The binder covered a stretch of β-sheet and its bordering loops on a PPOX class probable F420-dependent enzyme from Actinomycetes. The strands offered nonpolar and aromatic side chains, while charged residues ringed the edges. The 87-residue minibinder lay across this surface with its first two helices and the loop between them.

Target sequence: MTALSPAVRAFLDRPNYAVLCTLNPDGSPQASMMWVGRDGDDLLFSTVAGRRKERNMRRDPRVTVVVSDRADPEVYVEVRGTATISEEGGRELDDALSWKYDGKAAGADAPGAVRVVVRITPTKVLGRVA

Starting binder sequence: MDKEERERRYRKTLYLFIQALANVKDDDDFSPRTRKMIAEFLKNWVKHEIKELEKIEGEEFDIDEFEKEYFKESKEARAILKSIIKS

All structures and outcomes here were computed, and none was measured by experiment. Each variant carried changes to the incumbent, the best binder up to that point.

## Variant 1

With A20L and E52I in place, the binder was predicted to bind far worse, and the starting design stayed. Ala20, in the first helix, had nestled against the target's Val19 and Ser32, while Glu52, in the second, lay near the like-charged target Glu74. The variant could not be placed reliably, so its contacts were unknown. Leucine may have been too bulky, but the changes were not separated.

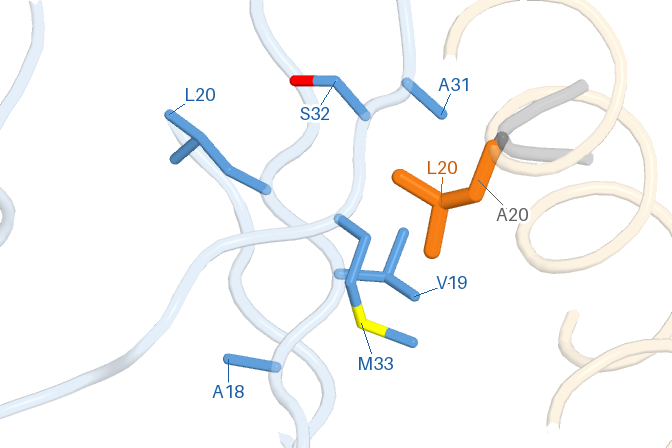
A20L laid onto the earlier design's pose near target Val19, Ala31, Ser32 and Met33, with the old side chain gray, the new one orange and target residues blue. Only one of the repeated predictions is pictured each time, with dashes for its possible hydrogen bonds; the text follows the consensus of the predictions, so the two can differ.

## Variant 2

The N44R and W45N variant was a far stronger predicted binder and became the incumbent. In the second helix, Asn44 had lacked a steady partner, whereas Arg44 reached the backbone of target Arg70 with a hydrogen bond. Trp45 had lain along the target loop from Ser68 to Pro73, which Asn45 only grazed. The binder's His48 also gained a hydrogen bond to target Glu74, though its Asp29 lost contacts. This loop may suit polar partners better than a bulky ring.

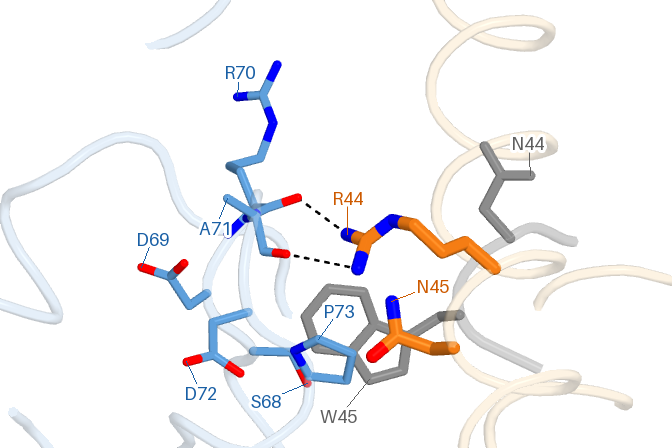
W45N and N44R beside target residues Ser68 through Pro73.

## Variant 3

Applied to the incumbent, T13R, F17H, D29E and M37E were predicted to favor binding, and all were carried forward. Arg13 lay against the target's Val66 and Tyr76, where threonine had hardly reached. In the binder's loop, Glu29 kept aspartate's salt bridges to target Arg51 and Arg115 and added packing against Arg51, while neighboring Asp28 gained a bridge to that arginine. His17 loosened phenylalanine's contact with target Val19, and position 37 stayed marginal. The longer side chains at 13 and 29 offered plausible, unseparated explanations.

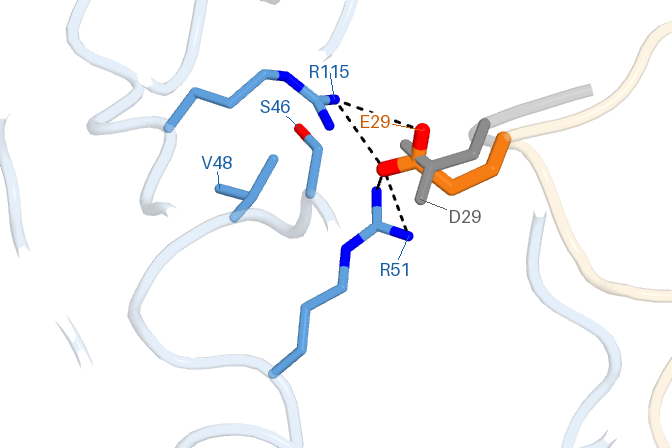
D29E with target Ser46, Val48, Arg51 and Arg115.

## Variant 4

With Y10K, K12S and L42M in place, modelled binding was worse, and the incumbent stood. Lys10 replaced tyrosine's hydrogen bond to target Glu74 with a salt bridge, and Met42 touched target Val19 as well as Met33. Ser12, however, gave up lysine's salt bridge to target Glu78. That loss may have outweighed the additions.

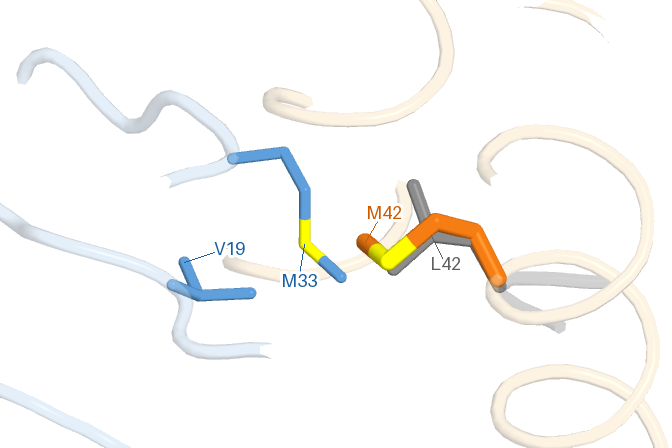
L42M beside target Val19 and Met33.

## Variant 5

Set against the incumbent, the H48F variant was a roughly equivalent binder in prediction and was not adopted. Phenylalanine preserved histidine's packing against the target's Pro73 and Glu74. The hydrogen bonds to Glu74 from binder positions 48 and 10 both disappeared, suggesting that they were dispensable while a ring occupied this spot.

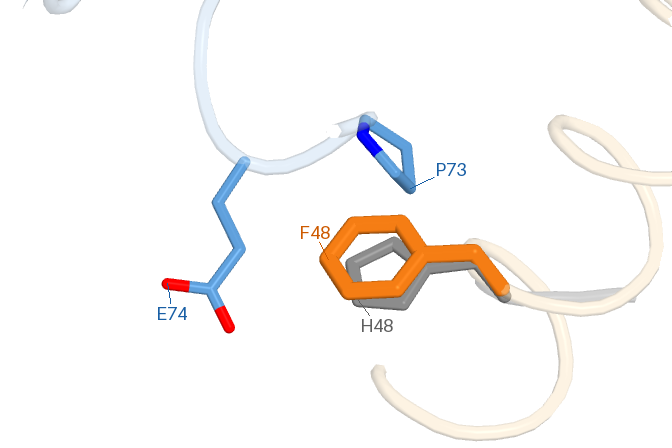
H48F beside target Pro73 and Glu74.

## Variant 6

Together, L16E, N23Q and I38R were predicted to disfavor binding heavily and were dropped. Leu16 had rested against target Cys21 and Ala31, Asn23 had hydrogen-bonded to the backbone of that alanine, and Ile38 had covered target Tyr17 and Met33. No dependable arrangement emerged for the variant. Putting charges into nonpolar sites probably contributed, since burying a charge strips away its water.

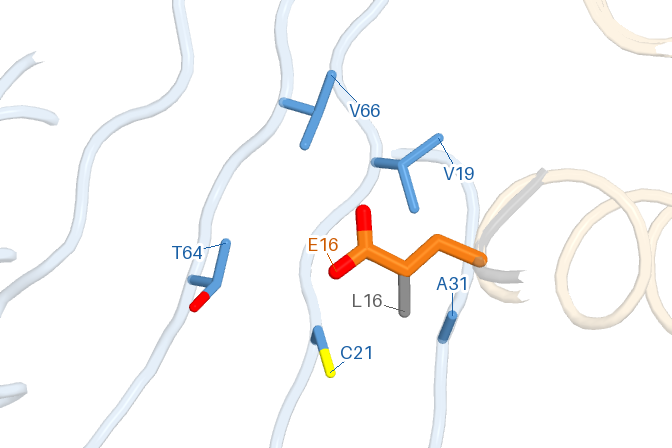
L16E laid onto the earlier design's pose among target Val19, Cys21, Ala31, Thr64 and Val66.

## Variant 7

With K12I, D28I, E29Q and R44L in place, the binder was expected to bind worse, so the incumbent remained. Ile12 lost the salt bridge to target Glu78, and neutralizing positions 28 and 29 removed those to target Arg51 and Arg115. Gln29 instead bonded to the backbone of target Met33, while Leu44 traded its backbone hydrogen bond for packing against target Ala71 and Pro73. The new contacts apparently could not repay the lost charge pairing.

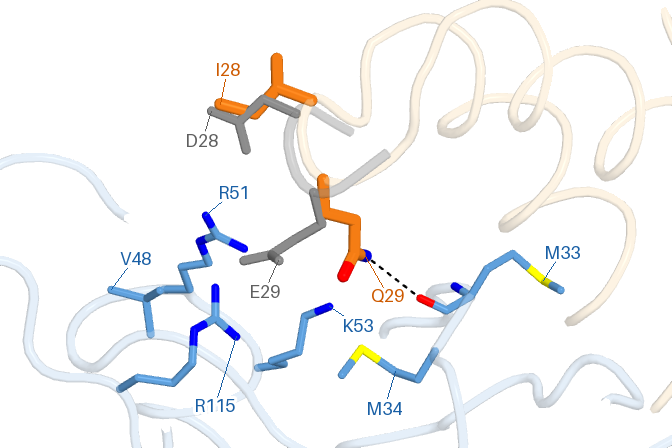
E29Q and D28I near target Met33, Arg51, Lys53 and Arg115.

## Variant 8

The R13K and D27Y variant was a far weaker predicted binder than the incumbent and was discarded. Lys13 still touched the target's Val66 and Tyr76. Tyr27 gained packing and a backbone hydrogen bond with target Met33, which aspartate had only brushed, but the binder's Glu29 lost its packing against target Arg51 and its bridge to Arg115. Tyrosine may have displaced the binder's loop, although a cost from lysine could not be excluded.

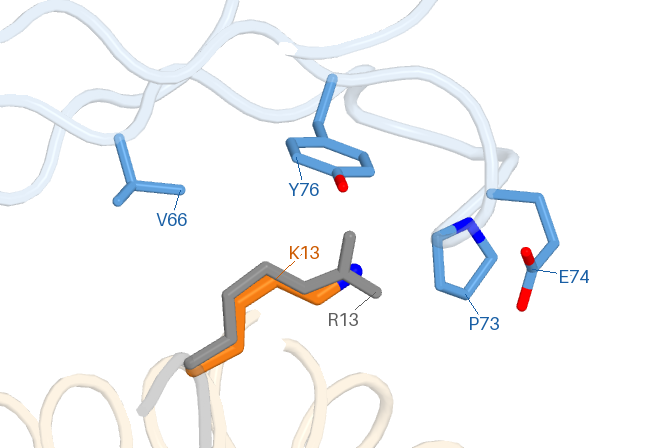
R13K with target Val66, Pro73, Glu74 and Tyr76.

## Variant 9

Applied alone, Q19I was predicted to favor binding, and it joined the incumbent. Gln19, in the first helix, had hydrogen-bonded to the backbone of target Pro29 and Ala31 and touched Gln30. Isoleucine surrendered those bonds and sat against the proline and alanine. Covering these nonpolar residues was presumably worth more than hydrogen bonds that water could also supply.

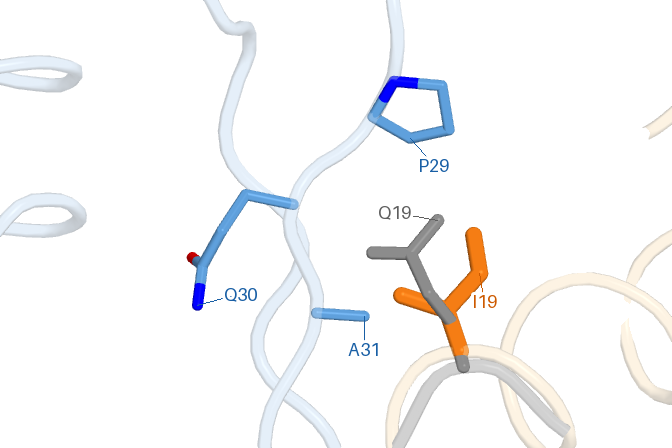
Q19I beside target Pro29, Gln30 and Ala31.

## Variant 10

With R9F, Y15N and D28E in place, computed binding was worse, and none was kept. Position 9 shifted its contact from target Leu126 to Tyr76, Asn15 lost most of tyrosine's contact with target Pro29, and Glu28 preserved the bridge to target Arg51. The binder's Lys12 also let go of target Glu78. A looser fit along the first helix was a reasonable explanation.

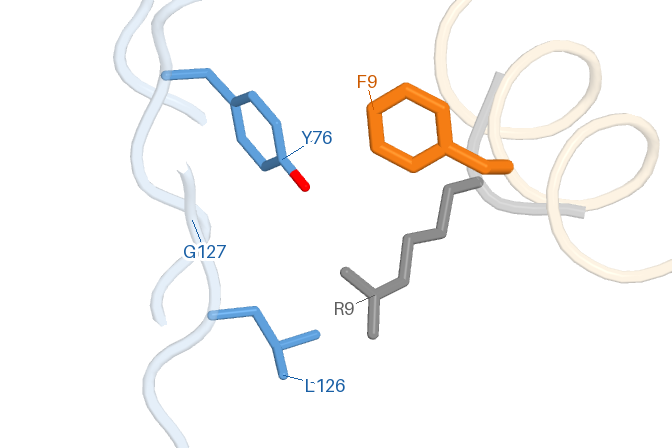
R9F near target Tyr76, Leu126 and Gly127.

## Variant 11

The E57K variant was predicted to bind about as well as the incumbent, which stayed. Neither side chain at this second-helix position made lasting contact with the target, consistent with a charge reversal that mattered little.

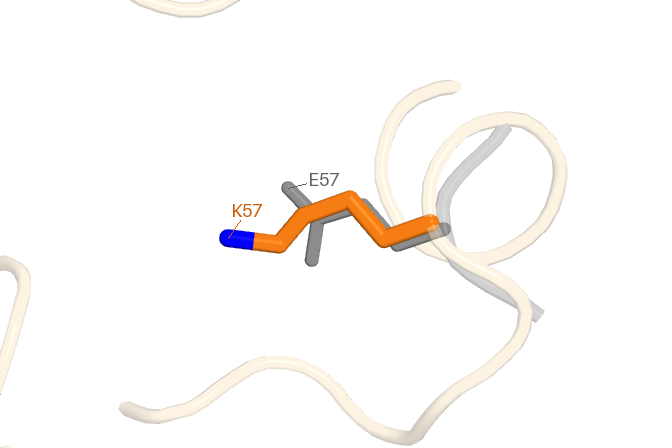
E57K, with no target residue close enough to be drawn.

## Variant 12

On its own, A20M was predicted to disfavor binding sharply and was rejected. Methionine extended alanine's contacts with target Val19 and Ser32 to Ala31 and Met33. Farther along the helix, however, binder residues Arg9, Lys12 and Arg13 lost packing against target Leu126, Glu78 and Val66, respectively. The larger side chain seemed to wedge the helix away from the sheet.

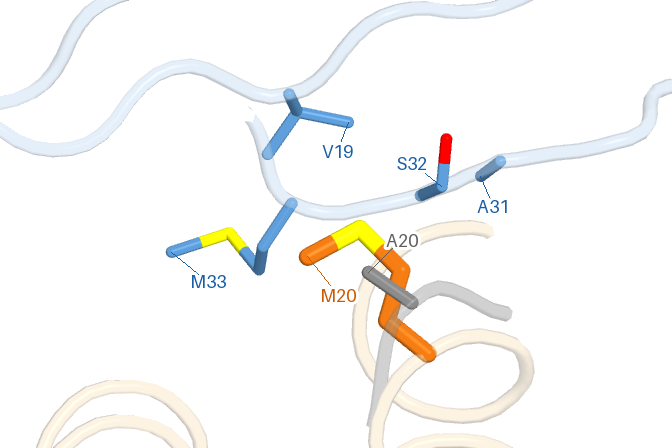
A20M among target Val19, Ala31, Ser32 and Met33.

## Variant 13

With L16A and H48F in place, the binder was predicted to bind worse, and the incumbent held. Ala16 only skimmed target Cys21, which leucine had contacted firmly. Phe48 again kept the packing against target Pro73 and Glu74 without the hydrogen bond. Since H48F had been about neutral on an earlier incumbent, the lost leucine was the likelier cause.

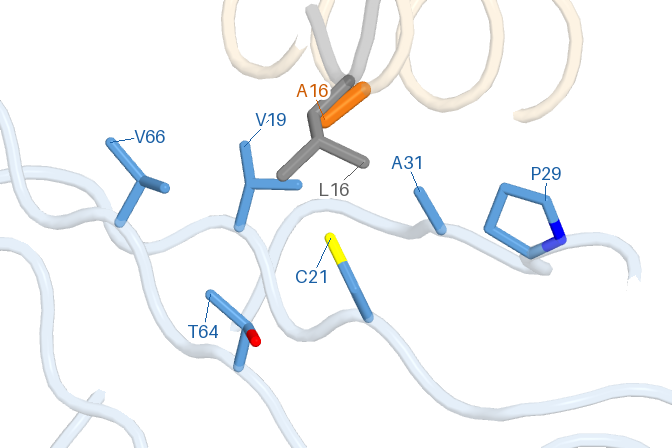
L16A near target Val19, Cys21, Ala31 and Val66.

## Variant 14

The variant combining K12H, Y15M, D28W and H48L was a weaker predicted binder and was set aside. His12 and Trp28 lost the salt bridges to target Glu78 and Arg51, respectively. Met15 no longer held target Pro29, and Leu48 kept target Pro73 but not Glu74. Every change removed something, so none could be singled out.

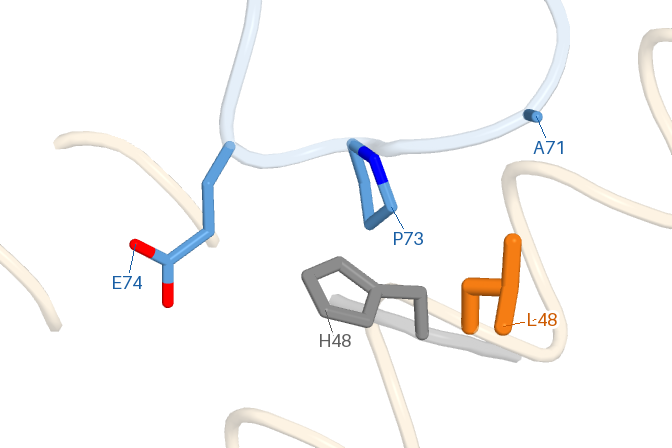
H48L near target Ala71, Pro73 and Glu74.

## Variant 15

Applied to the incumbent, I19M, A20R and T34V strongly disfavored modelled binding and were not retained. Met19 kept target Ala31 but lost Pro29, and Val34 exchanged a faint contact with target Asp102 for packing against Trp35. Arg20 spread across target Ala31, Ser32 and Met33, while the binder's Asn23 lost its backbone hydrogen bond and Lys12 and Arg13 lost packing. The resemblance to A20M suggested crowding at position 20.

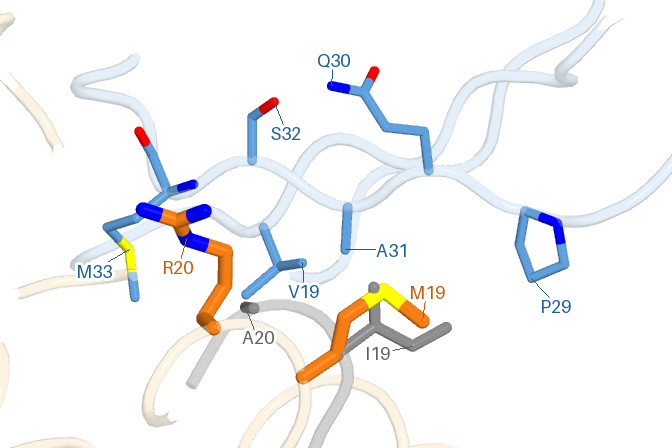
A20R and I19M near target Val19 and Pro29 through Met33.

## Variant 16

With T34Q, V46A and K68R in place, the binder was predicted to bind better and became the incumbent. Early in the second helix, Gln34 hydrogen-bonded to target Asp102, which the shorter threonine had scarcely reached. The binder's Arg33 gained a salt bridge to the same aspartate. Positions 46 and 68 had no steady target contact before or after, making T34Q the likeliest contributor, though it was not tested alone.

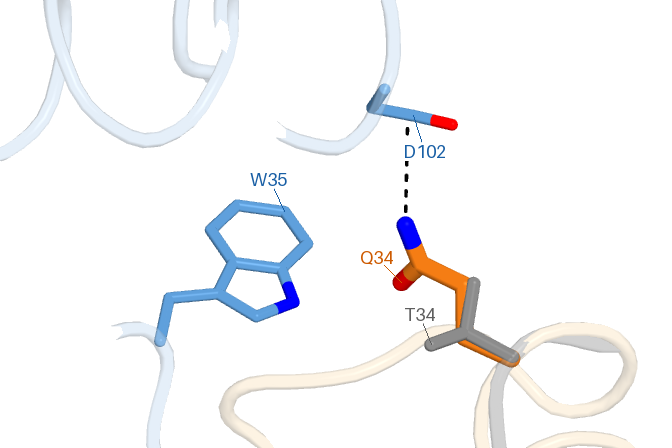
T34Q with target Trp35 and Asp102.

## Variant 17

Against the incumbent, the R9I, R13M, N23M and R44Q variant was a far weaker predicted binder and was dropped. Ile9 kept target Leu126 and added Tyr76, while Met13 preserved packing against target Val66 and Tyr76. Met23 lost the hydrogen bond to the backbone of target Ala31, and Gln44 lost those to the backbone of target Asp69, Arg70 and Ala71. These missing bonds probably mattered, as might the removal of positive charge near acidic target residues.

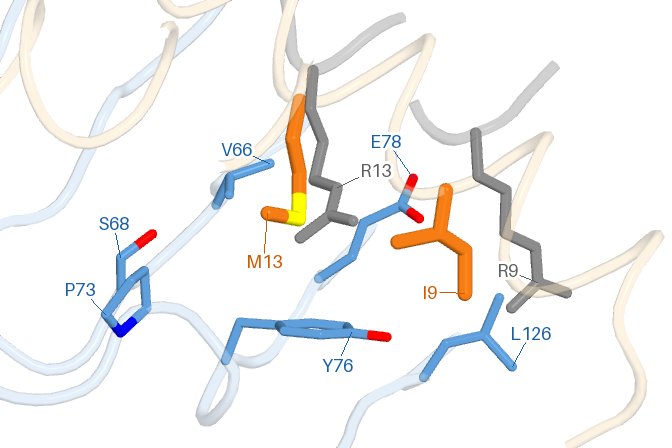
R13M and R9I near target Val66, Tyr76, Glu78 and Leu126.

## Variant 18

Together, L16A, H48F and Y70Q were predicted to disfavor binding, leaving the incumbent unchanged. Ala16 again loosened the contact with target Cys21, Phe48 kept its packing without the bond to target Glu74, and the binder's Lys12 lost its bridge to target Glu78. Position 70, in the third helix, stayed off the interface. The result echoed variant 13, again implicating the loss of leucine.

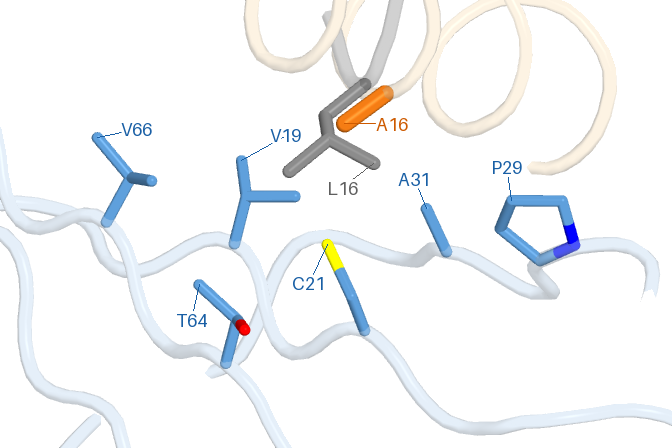
L16A with target Val19, Cys21, Pro29 and Thr64.

## The final design

The best design overall was variant 16, which accumulated the changes from variants 2, 3, 9 and 16. Its predicted binding was far better than the start's, and its interface was modelled with confidence.

Final binder sequence: MDKEERERRYRKRLYLHIIALANVKDDDEFSPRQRKEIAEFLKRNAKHEIKELEKIEGEEFDIDEFEREYFKESKEARAILKSIIKS

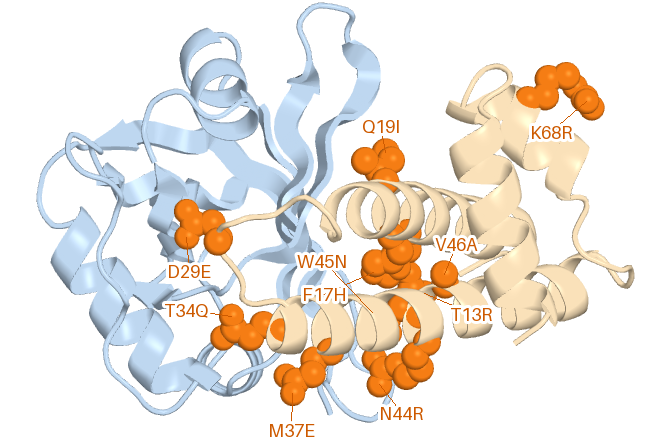
The final complex, with the target pale blue, the binder pale orange and side chains that differ from the start shown as orange spheres.

## What the target wants

The predictions favored a close, largely nonpolar fit over the sheet. That meant a small residue at binder position 20, isoleucine at 19 against target Pro29 and Ala31, and leucine at 16 against target Cys21. Binder residues Tyr15, Phe30, Ile38 and Phe41 completed the packing, and Arg13 lay across target Val66 and Tyr76. Position 48 accepted either histidine or phenylalanine.

Around that center, the favored designs matched the target's polar groups, although this evidence came from combined changes. They placed acids at binder positions 28 and 29 facing target Arg51 and Arg115, lysine at 12 facing target Glu78, and Arg33 and Gln34 facing target Asp102. The binder's Asn23 and Arg44 supplied hydrogen bonds to the target's backbone.

The clearest thing to avoid was bulk at position 20, where every larger residue appeared in a design with far worse predicted binding. Shrinking Leu16, putting charges at 16 and 38, and stripping the peripheral salt bridges or Arg44 also accompanied predicted losses. Extra contact at one position was a poor guide when the rest of the interface loosened to make room for it.